# Tuning a nanobody against a Siphonobacter response regulator domain

Target, a response regulatory domain-containing protein from Siphonobacter: MKRKDKQVVLIVEDNKEYQSLLALGHEKSRISCDYIFADSAENALLYLHDESPNLILLDYELPGINGLQLLDQLKKSESWKGIPVLMFSMHGTDKLVDRAYARGVQGFMDKPDDYASAIELWQDLPTFWRSNDVIREWD

Starting nanobody: QVQLVESGGGLVQAEGSLRLSCLVSGDVLFIFGMGWYRQAPGKQREFVARISRSGRTNYADSVRGRFTISKDNSKKTLYLQMGSLQPEDTAVYYCRLLSFKIYWGQGTQVTVSS

Folding the sequences together gives this model.
Amino acid sequence: MKRKDKQVVLIVEDNKEYQSLLALGHEKSRISCDYIFADSAENALLYLHDESPNLILLDYELPGINGLQLLDQLKKSESWKGIPVLMFSMHGTDKLVDRAYARGVQGFMDKPDDYASAIELWQDLPTFWRSNDVIREWD
Amino acid sequence: QVQLVESGGGLVQAEGSLRLSCLVSGDVLFIFGMGWYRQAPGKQREFVARISRSGRTNYADSVRGRFTISKDNSKKTLYLQMGSLQPEDTAVYYCRLLSFKIYWGQGTQVTVSS
């Protein structure tokens, strides 16, 4: 049973300039999906209590609860563990990457730093999201 | 099923050059990035260089300006061009592929004599 026609991406990113870069990248990519910004892990959790996105794009560098801490909470929750998570970071050390994969991230990438790489990120995302039609099969 | 095979290692004199290759064989659905790491005897494995899916590169400070990472997507091959080699660069060099999981190669020995 279908719940909606479009995929929804929750983007957890506190930096307004990066939010703007991602928004412009979405527009230029012409990918047909909706997206919502949460500017903290806490606000992402508030959103998740009310909504079920098809993919979470998660910045590691968040104030307060960082992206790895949020990932851990998401993957320990019966309600949220099935939502695919892609993490990105400006400073992805091999230790950070290993920790993210051990905690169940679907992938780890460098943050885009220009429009071309932001467009490419959006164009790659459909490979990773869970279709609304597929969600019921996983539960 | 996915295998990483390094080649191009060997013995070289100080100030010499080598080019390492890493062939990705098997079905890889998505590559987020690839990199080179090295381990000298008695030391922990350390980062050398990384290239993202989009082609952005990062280097360890100890090799910046001397080493160049690159890739050829059509050949499914990662390269490390190493110049101005010093005895301190002696190590086993490993290729790493970042996909839906992390893959490591078996390594190739680089020995730089003084």
């Amino acid at each position: 049973m279908k719940r909606k026609d479009k995929q929804v991406v929750l983007i957890v990113e506190d930096n307004k300039e990066y939010q703007s870069l991602l928004a412009l990248g979405h527009e230029k990519s012409r990918i047909s999906c909706d997206y919502i910004f949460a500017d903290s892990a806490e606000n992402a959790l508030l959103y998740l209590h009310d909504e079920s996105p098809n993919l979470i794009l998660l910045d590691y560098e968040l104030p307060g609860i960082n992206g790895l801490q949020l990932l851990d909470q998401l993957k320990k929750s019966e309600s949220w563990k099935g939502i695919p998570v892609l993490m990105f970071s400006m400073h992805g050390t091999d230790k950070l990457v290993d920790r993210a994969y051990a905690r169940g991230v679907q992938g780890f990438m460098d943050k885009p730093d220009d429009y071309a790489s932001a467009i490419e990120l959006w164009q790659d995302l459909p490979t990773f999201w869970r279709s609304n039609d597929v969600i019921r099969e996983w539960d | 099923q996915v295998q990483l095979v390094e080649s191009g290692g060997g013995l070289v004199q100080a100030e010499g050059s080598l080019r390492l290759s890493c062939l990705v064989s098997g079905d890889v659905l998505f590559i987020f990035g690839m990199g080179w790491y090295r381990q000298a005897p008695g030391k922990q494995r350390e980062f050398v260089a990384r290239i993202s899916r989009s082609g952005r590169t990062n280097y360890a400070d100890s090799v910046r300006g001397r080493f160049t990472i690159s890739k050829d997507n059509s050949k499914k091959t990662l390269y490390l061009q190493m110049g101005s080699l010093q005895p301190e660069d002696t190590a086993v060099y490993y290729c790493r592929l970042l996909s839906f999981k992390i893959y490591w190669g078996q390594g190739t020995q680089v020995t730089v004599s003084s």

The site spans target helices and strands, with hydrophobic residues such as Tyr101, Met109 and Phe128 among acidic ones such as Asp94, Asp110 and Asp124. All structures and binding effects here are computed, not measured.

Each step alters the parent, the best design so far. Substituted residues are the binder's and their contact partners are the target's. Numbering is sequential along each chain, not by an antibody scheme.

## Ser99 to Gly

Ser99, in CDR3, hydrogen-bonds to Tyr101 through its backbone. Would a colleague be right to expect weaker binding with glycine?

No, predicted binding is much stronger, and Gly99 is carried forward. The backbone bond survives. Binder Leu29 gains contacts with Ser131 and Ile135, and binder Arg50 trades Gly92 for Asp110, though binder Arg96 loses Asp98. Glycine's flexibility may let the binder settle differently.

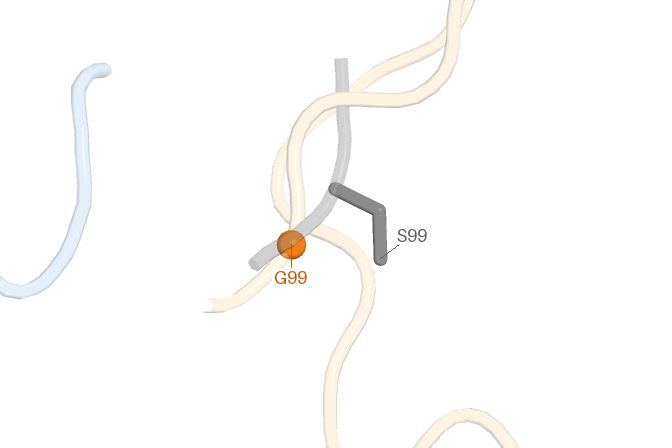
Ser99 to Gly, with no target residue near enough to draw; close-ups show old side chains in gray, new in orange and target residues in blue. Dashes in these pictures mark polar contacts in a single prediction; the text goes by what most predictions agree on, which may be fewer bonds.

## Arg53 to Tyr, Leu98 to Ala, Phe100 to Ser

Arg53 in CDR2 forms a salt bridge with Asp124. In CDR3, Leu98 rests against Val97 and Tyr101, and Phe100 against Gln106, Phe128, Ser131, Asn132 and Ile135. What's the verdict on replacing all three?

Strongly unfavorable for predicted binding, with no reliable model of the complex. Shrinking two hydrophobic side chains together may cost too much packing.

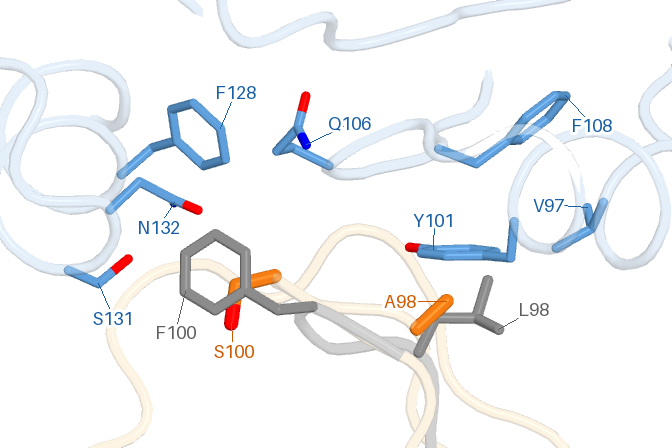
Phe100 to Ser and Leu98 to Ala, with target Val97, Tyr101 and Phe128.

## Leu29 to Gly, Phe32 to Pro, Gly99 to Pro

In CDR1, Leu29 touches Ser131, Val134 and Ile135, while Phe32 lies against Leu86, Gln106, Gly107, Met109 and Phe128. Gly99 bonds to Tyr101. Does this variant hold on as well?

No, it is predicted to hold far less well, and its placement is uncertain. Two greasy side chains disappear and the prolines could distort both loops, so no single culprit stands out.

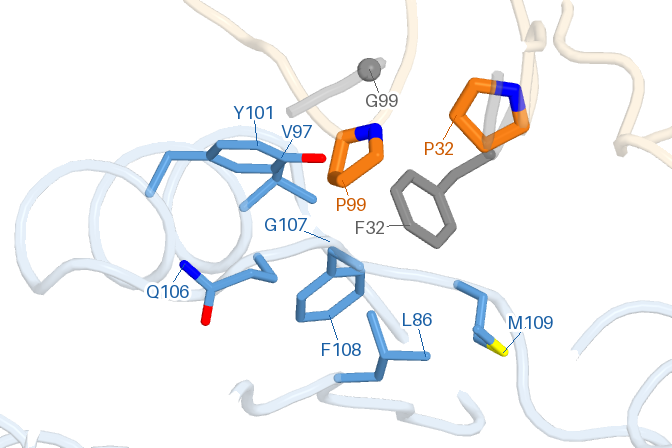
Phe32 to Pro and Gly99 to Pro, laid onto the parent's pose near target Leu86, Tyr101 and Met109.

## Leu29 to Val, Phe100 to Arg, Ile102 to Gln

Leu29 and Phe100 both reach Ile135, and Ile102 in CDR3 sits against Asp98 and Tyr101. Are these three substitutions worth it?

Probably not: predicted binding falls sharply, and no trustworthy arrangement emerges. Putting polar groups at two packing positions is a plausible cause.

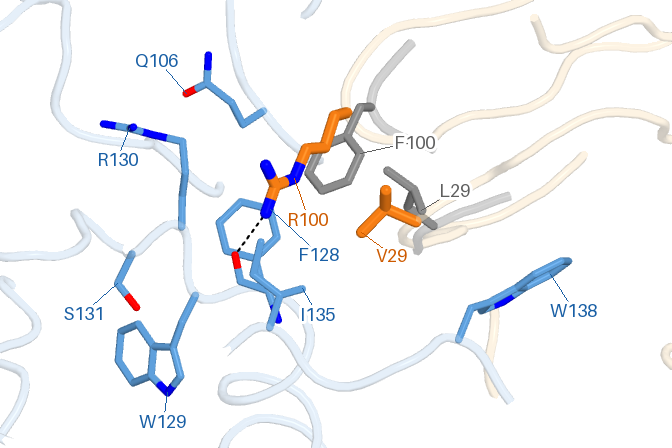
Phe100 to Arg and Leu29 to Val, with target Phe128, Ser131 and Ile135.

## Gly33 to Glu, Arg53 to Tyr, Phe100 to Gly

Gly33 in CDR1 has no lasting target contact, Arg53 pairs with Asp124, and Phe100 covers the patch around Phe128. How does this trio change binding?

It boosts predicted binding and becomes the parent. Tyr53 leans on Met109 and hydrogen-bonds to Asp124, Glu33 finds no steady partner, and Gly100 only grazes the target. Elsewhere in the binder, Arg50 gains Asp94, Ser52 gains Asp110 and Phe32 trades Gln106 for Phe108, while Leu29 loses Ser131 and Ile135. The gains apparently outweigh the lost ring, but credit cannot be divided.

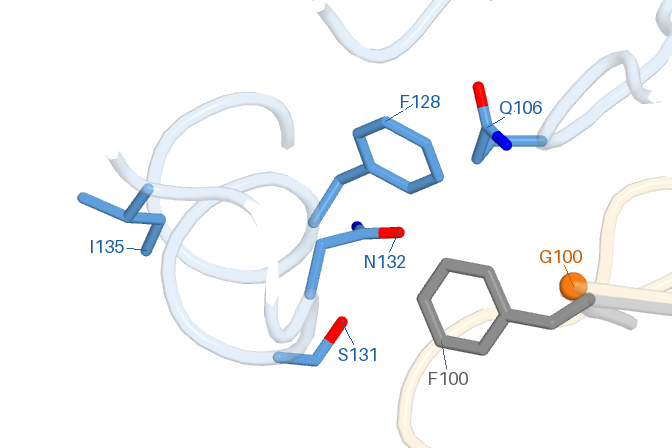
Phe100 to Gly, with target Gln106, Phe128 and Ile135.

## Arg50 to Lys, Lys101 to Trp, Ile102 to Leu

Arg50 in CDR2 forms a salt bridge with Asp94. The binder's Lys101 brushes the target's Tyr101, which Ile102 presses against. Would the complex be more or less stable?

Much less stable, by prediction, with no dependable structure. Two of the swaps look conservative, so exact shape may matter, though the bulky tryptophan could also be responsible.

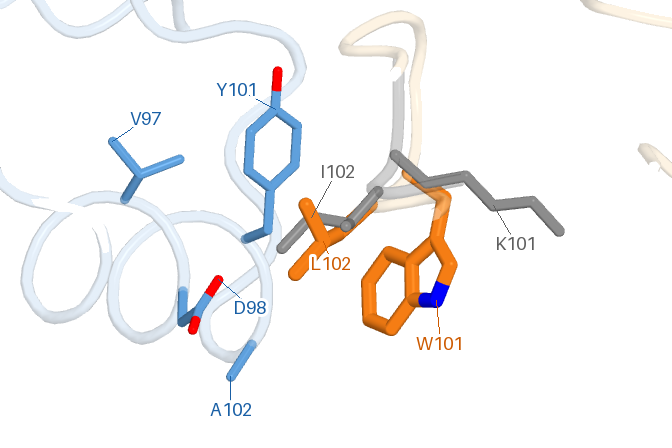
Ile102 to Leu and Lys101 to Trp, with target Asp98 and Tyr101.

## Tyr53 to Leu

Tyr53 contacts both Met109 and Asp124. Is a colleague right to suspect that leucine binds more poorly?

Yes, predicted binding is weaker. Leu53 hardly reaches Asp124, and binder Ser52 loses its bond to Asp110. Leucine has no hydroxyl to offer the aspartate, which likely contributes.

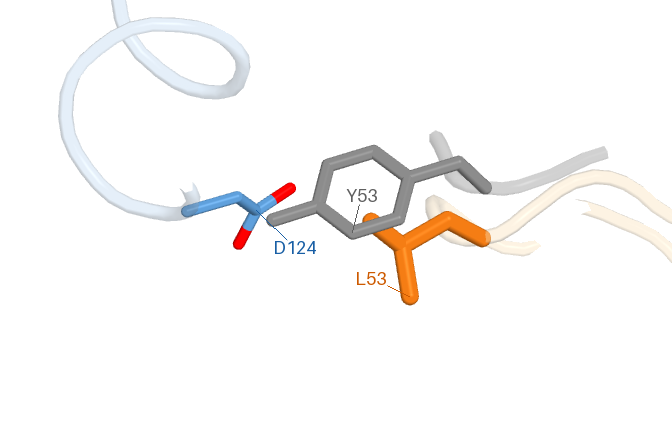
Tyr53 to Leu beside target Asp124, with the parent laid onto the new pose.

## Ile102 to Glu

Ile102 now rests on Tyr101 alone. What's the verdict on glutamate?

Strongly unfavorable: predicted binding drops and the binder cannot be placed reliably. A carboxylate probably suits neither the aromatic ring nor the target's nearby Asp98.

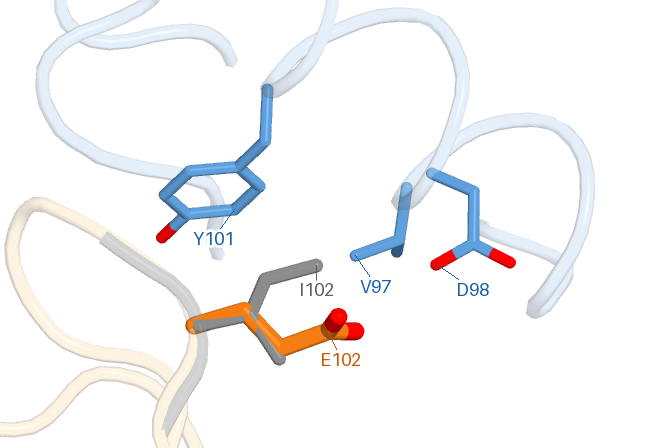
Ile102 to Glu, laid onto the parent's pose near target Val97, Asp98 and Tyr101.

## Phe32 to Ile

Phe32 nestles among Leu86, Gly107, Phe108, Met109 and Phe128. Does isoleucine hold on as well?

No, the predicted hold is far weaker, with no convincing docked structure. Being hydrophobic seems insufficient; this pocket probably needs the ring's size and flatness.

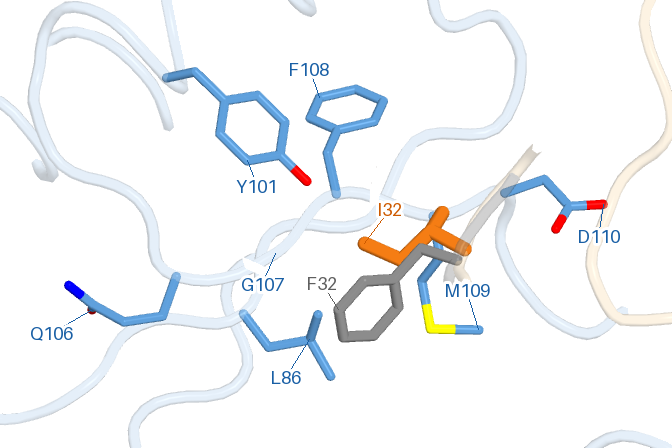
Phe32 to Ile, laid onto the parent's pose near target Leu86, Phe108 and Met109.

## Arg50 to Leu

Arg50 supplies a salt bridge to Asp94. Is leucine worth trying?

Probably not, as a steep fall in binding is predicted and the complex is left unresolved. Leucine cannot pair with the aspartate, the likely reason.

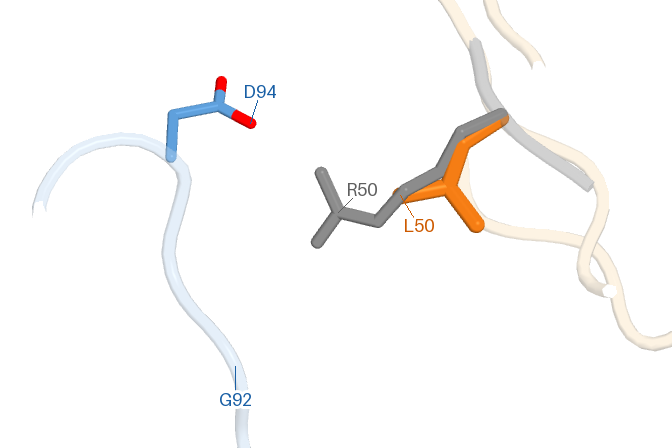
Arg50 to Leu, laid onto the parent's pose near target Gly92 and Asp94.

## Tyr53 to Gly

Tyr53 lays its ring on Met109 and bonds to Asp124. What does glycine do to binding?

It erodes predicted binding severely. Gly53 just skims Glu120, and CDR1 rearranges: binder Asp27 and Leu29 gain contacts, but binder Phe30 loses Asp124 and Phe128, and Phe32 loses Phe108. The tyrosine may help seat the neighboring loop.

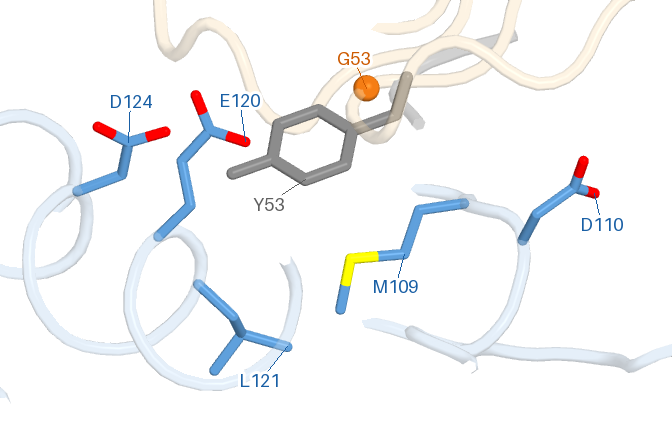
Tyr53 to Gly, with target Met109, Glu120 and Asp124.

## Ser52 to Thr, Gly100 to Phe

Ser52 in CDR2 hydrogen-bonds to Asp110, while Gly100 makes only glancing contact with Tyr101, Val105 and Gln106. Would these substitutions make the complex more or less stable?

More stable, by prediction, and both are carried forward. Thr52 keeps the bond and adds packing against Asp110, which binder Tyr53 now bonds to through its backbone. Phe100 regains Gln106, Phe128, Ser131, Asn132 and Ile135. Either addition could explain the gain.

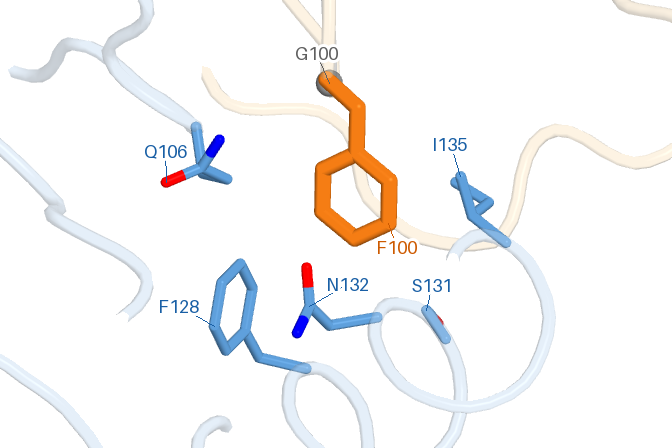
Gly100 to Phe, with target Gln106, Phe128 and Ile135.

## Ile102 to Tyr

Ile102 still sits against Tyr101. Is a colleague right to expect tyrosine to bind more poorly?

Yes, predicted binding is much weaker. Yet Tyr102 keeps Tyr101 and adds packing and a hydrogen bond with Asp98, so the contacts do not explain the loss.

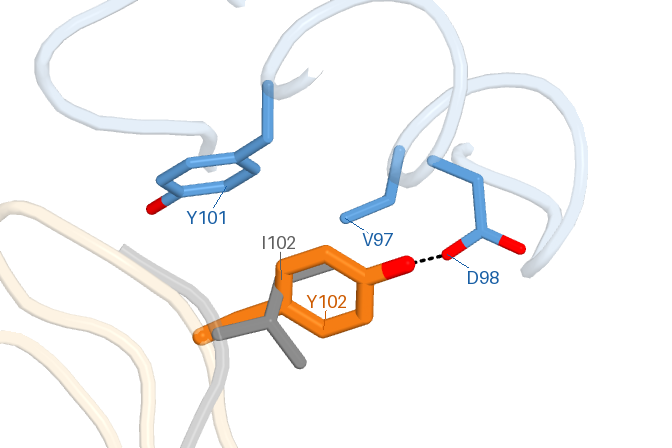
Ile102 to Tyr, with target Val97, Asp98 and Tyr101.

## Arg50 to Tyr

Arg50 remains paired with Asp94. What's the verdict on tyrosine?

Strongly unfavorable for predicted binding. Tyr50 only brushes Asp110, and binder residues 52, 53 and 54 each lose a hydrogen bond to that aspartate. Arginine's charge and reach may anchor all of CDR2.

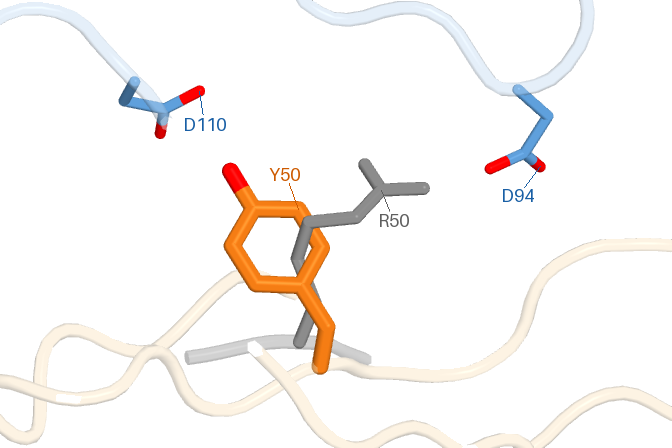
Arg50 to Tyr, with target Asp94 and Asp110.

## Ser54 to Lys, Phe100 to Thr

Ser54 in CDR2 bonds to Asp110 through backbone and side chain, and Phe100 covers the Phe128 patch. Does the variant hold on as well?

No, it is predicted to hold far less well. Lys54 turns to Lys111, Asp113 and Ser117, and Thr100 makes scant contact. Binder Thr52 and Tyr53 loosen their grip on Asp110, and Tyr53 loses Leu121. Since an earlier parent managed without Phe100, the disturbed CDR2 may share the blame.

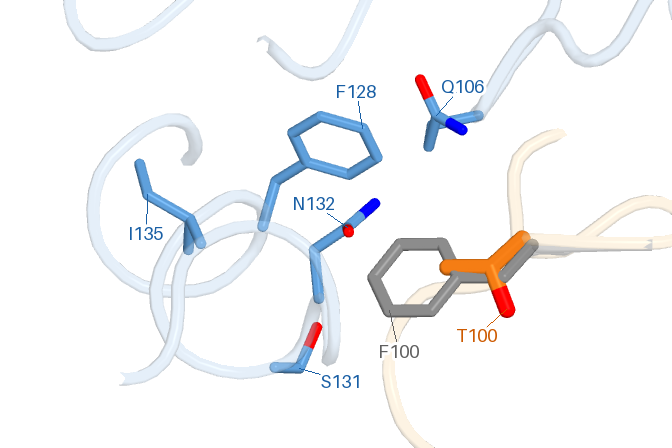
Phe100 to Thr, with target Gln106, Phe128 and Ile135.

## What this target wants

The best design carries Gly33 to Glu, Ser52 to Thr, Arg53 to Tyr and Ser99 to Gly. It is predicted to bind far better than the start, with a confidently modelled interface.

Final nanobody: QVQLVESGGGLVQAEGSLRLSCLVSGDVLFIFEMGWYRQAPGKQREFVARITYSGRTNYADSVRGRFTISKDNSKKTLYLQMGSLQPEDTAVYYCRLLGFKIYWGQGTQVTVSS

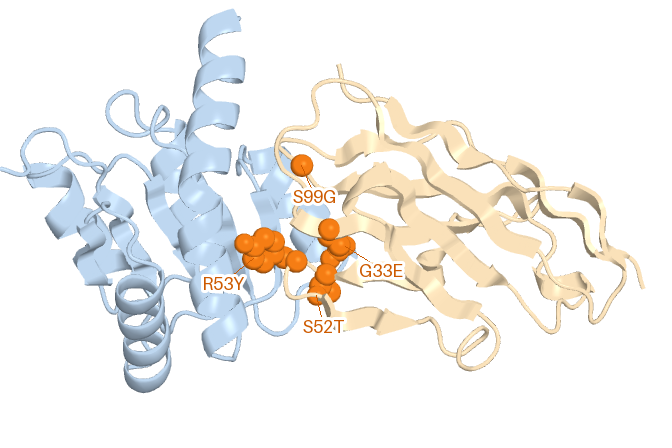
The final complex, target pale blue and binder pale orange, with side chains that differ from the start as orange spheres.

The predictions favor an aromatic core: binder Phe32 in the pocket by target Leu86 and Met109, with Phe30 and Phe100 against target Phe128, although Phe100 is not indispensable. Around target Tyr101, they favor binder Leu98, a flexible Gly99 and Ile102.

The target's acidic residues call for well-placed partners: Arg50 for Asp94, small hydroxyl side chains at 52 and 54 for Asp110, and Tyr53 to span Met109 and Asp124.

The predictions argue against losing the ring at 32, the charge at 50 or the tyrosine at 53, and against an acidic or bulky aromatic side chain at 102, even one that adds contacts.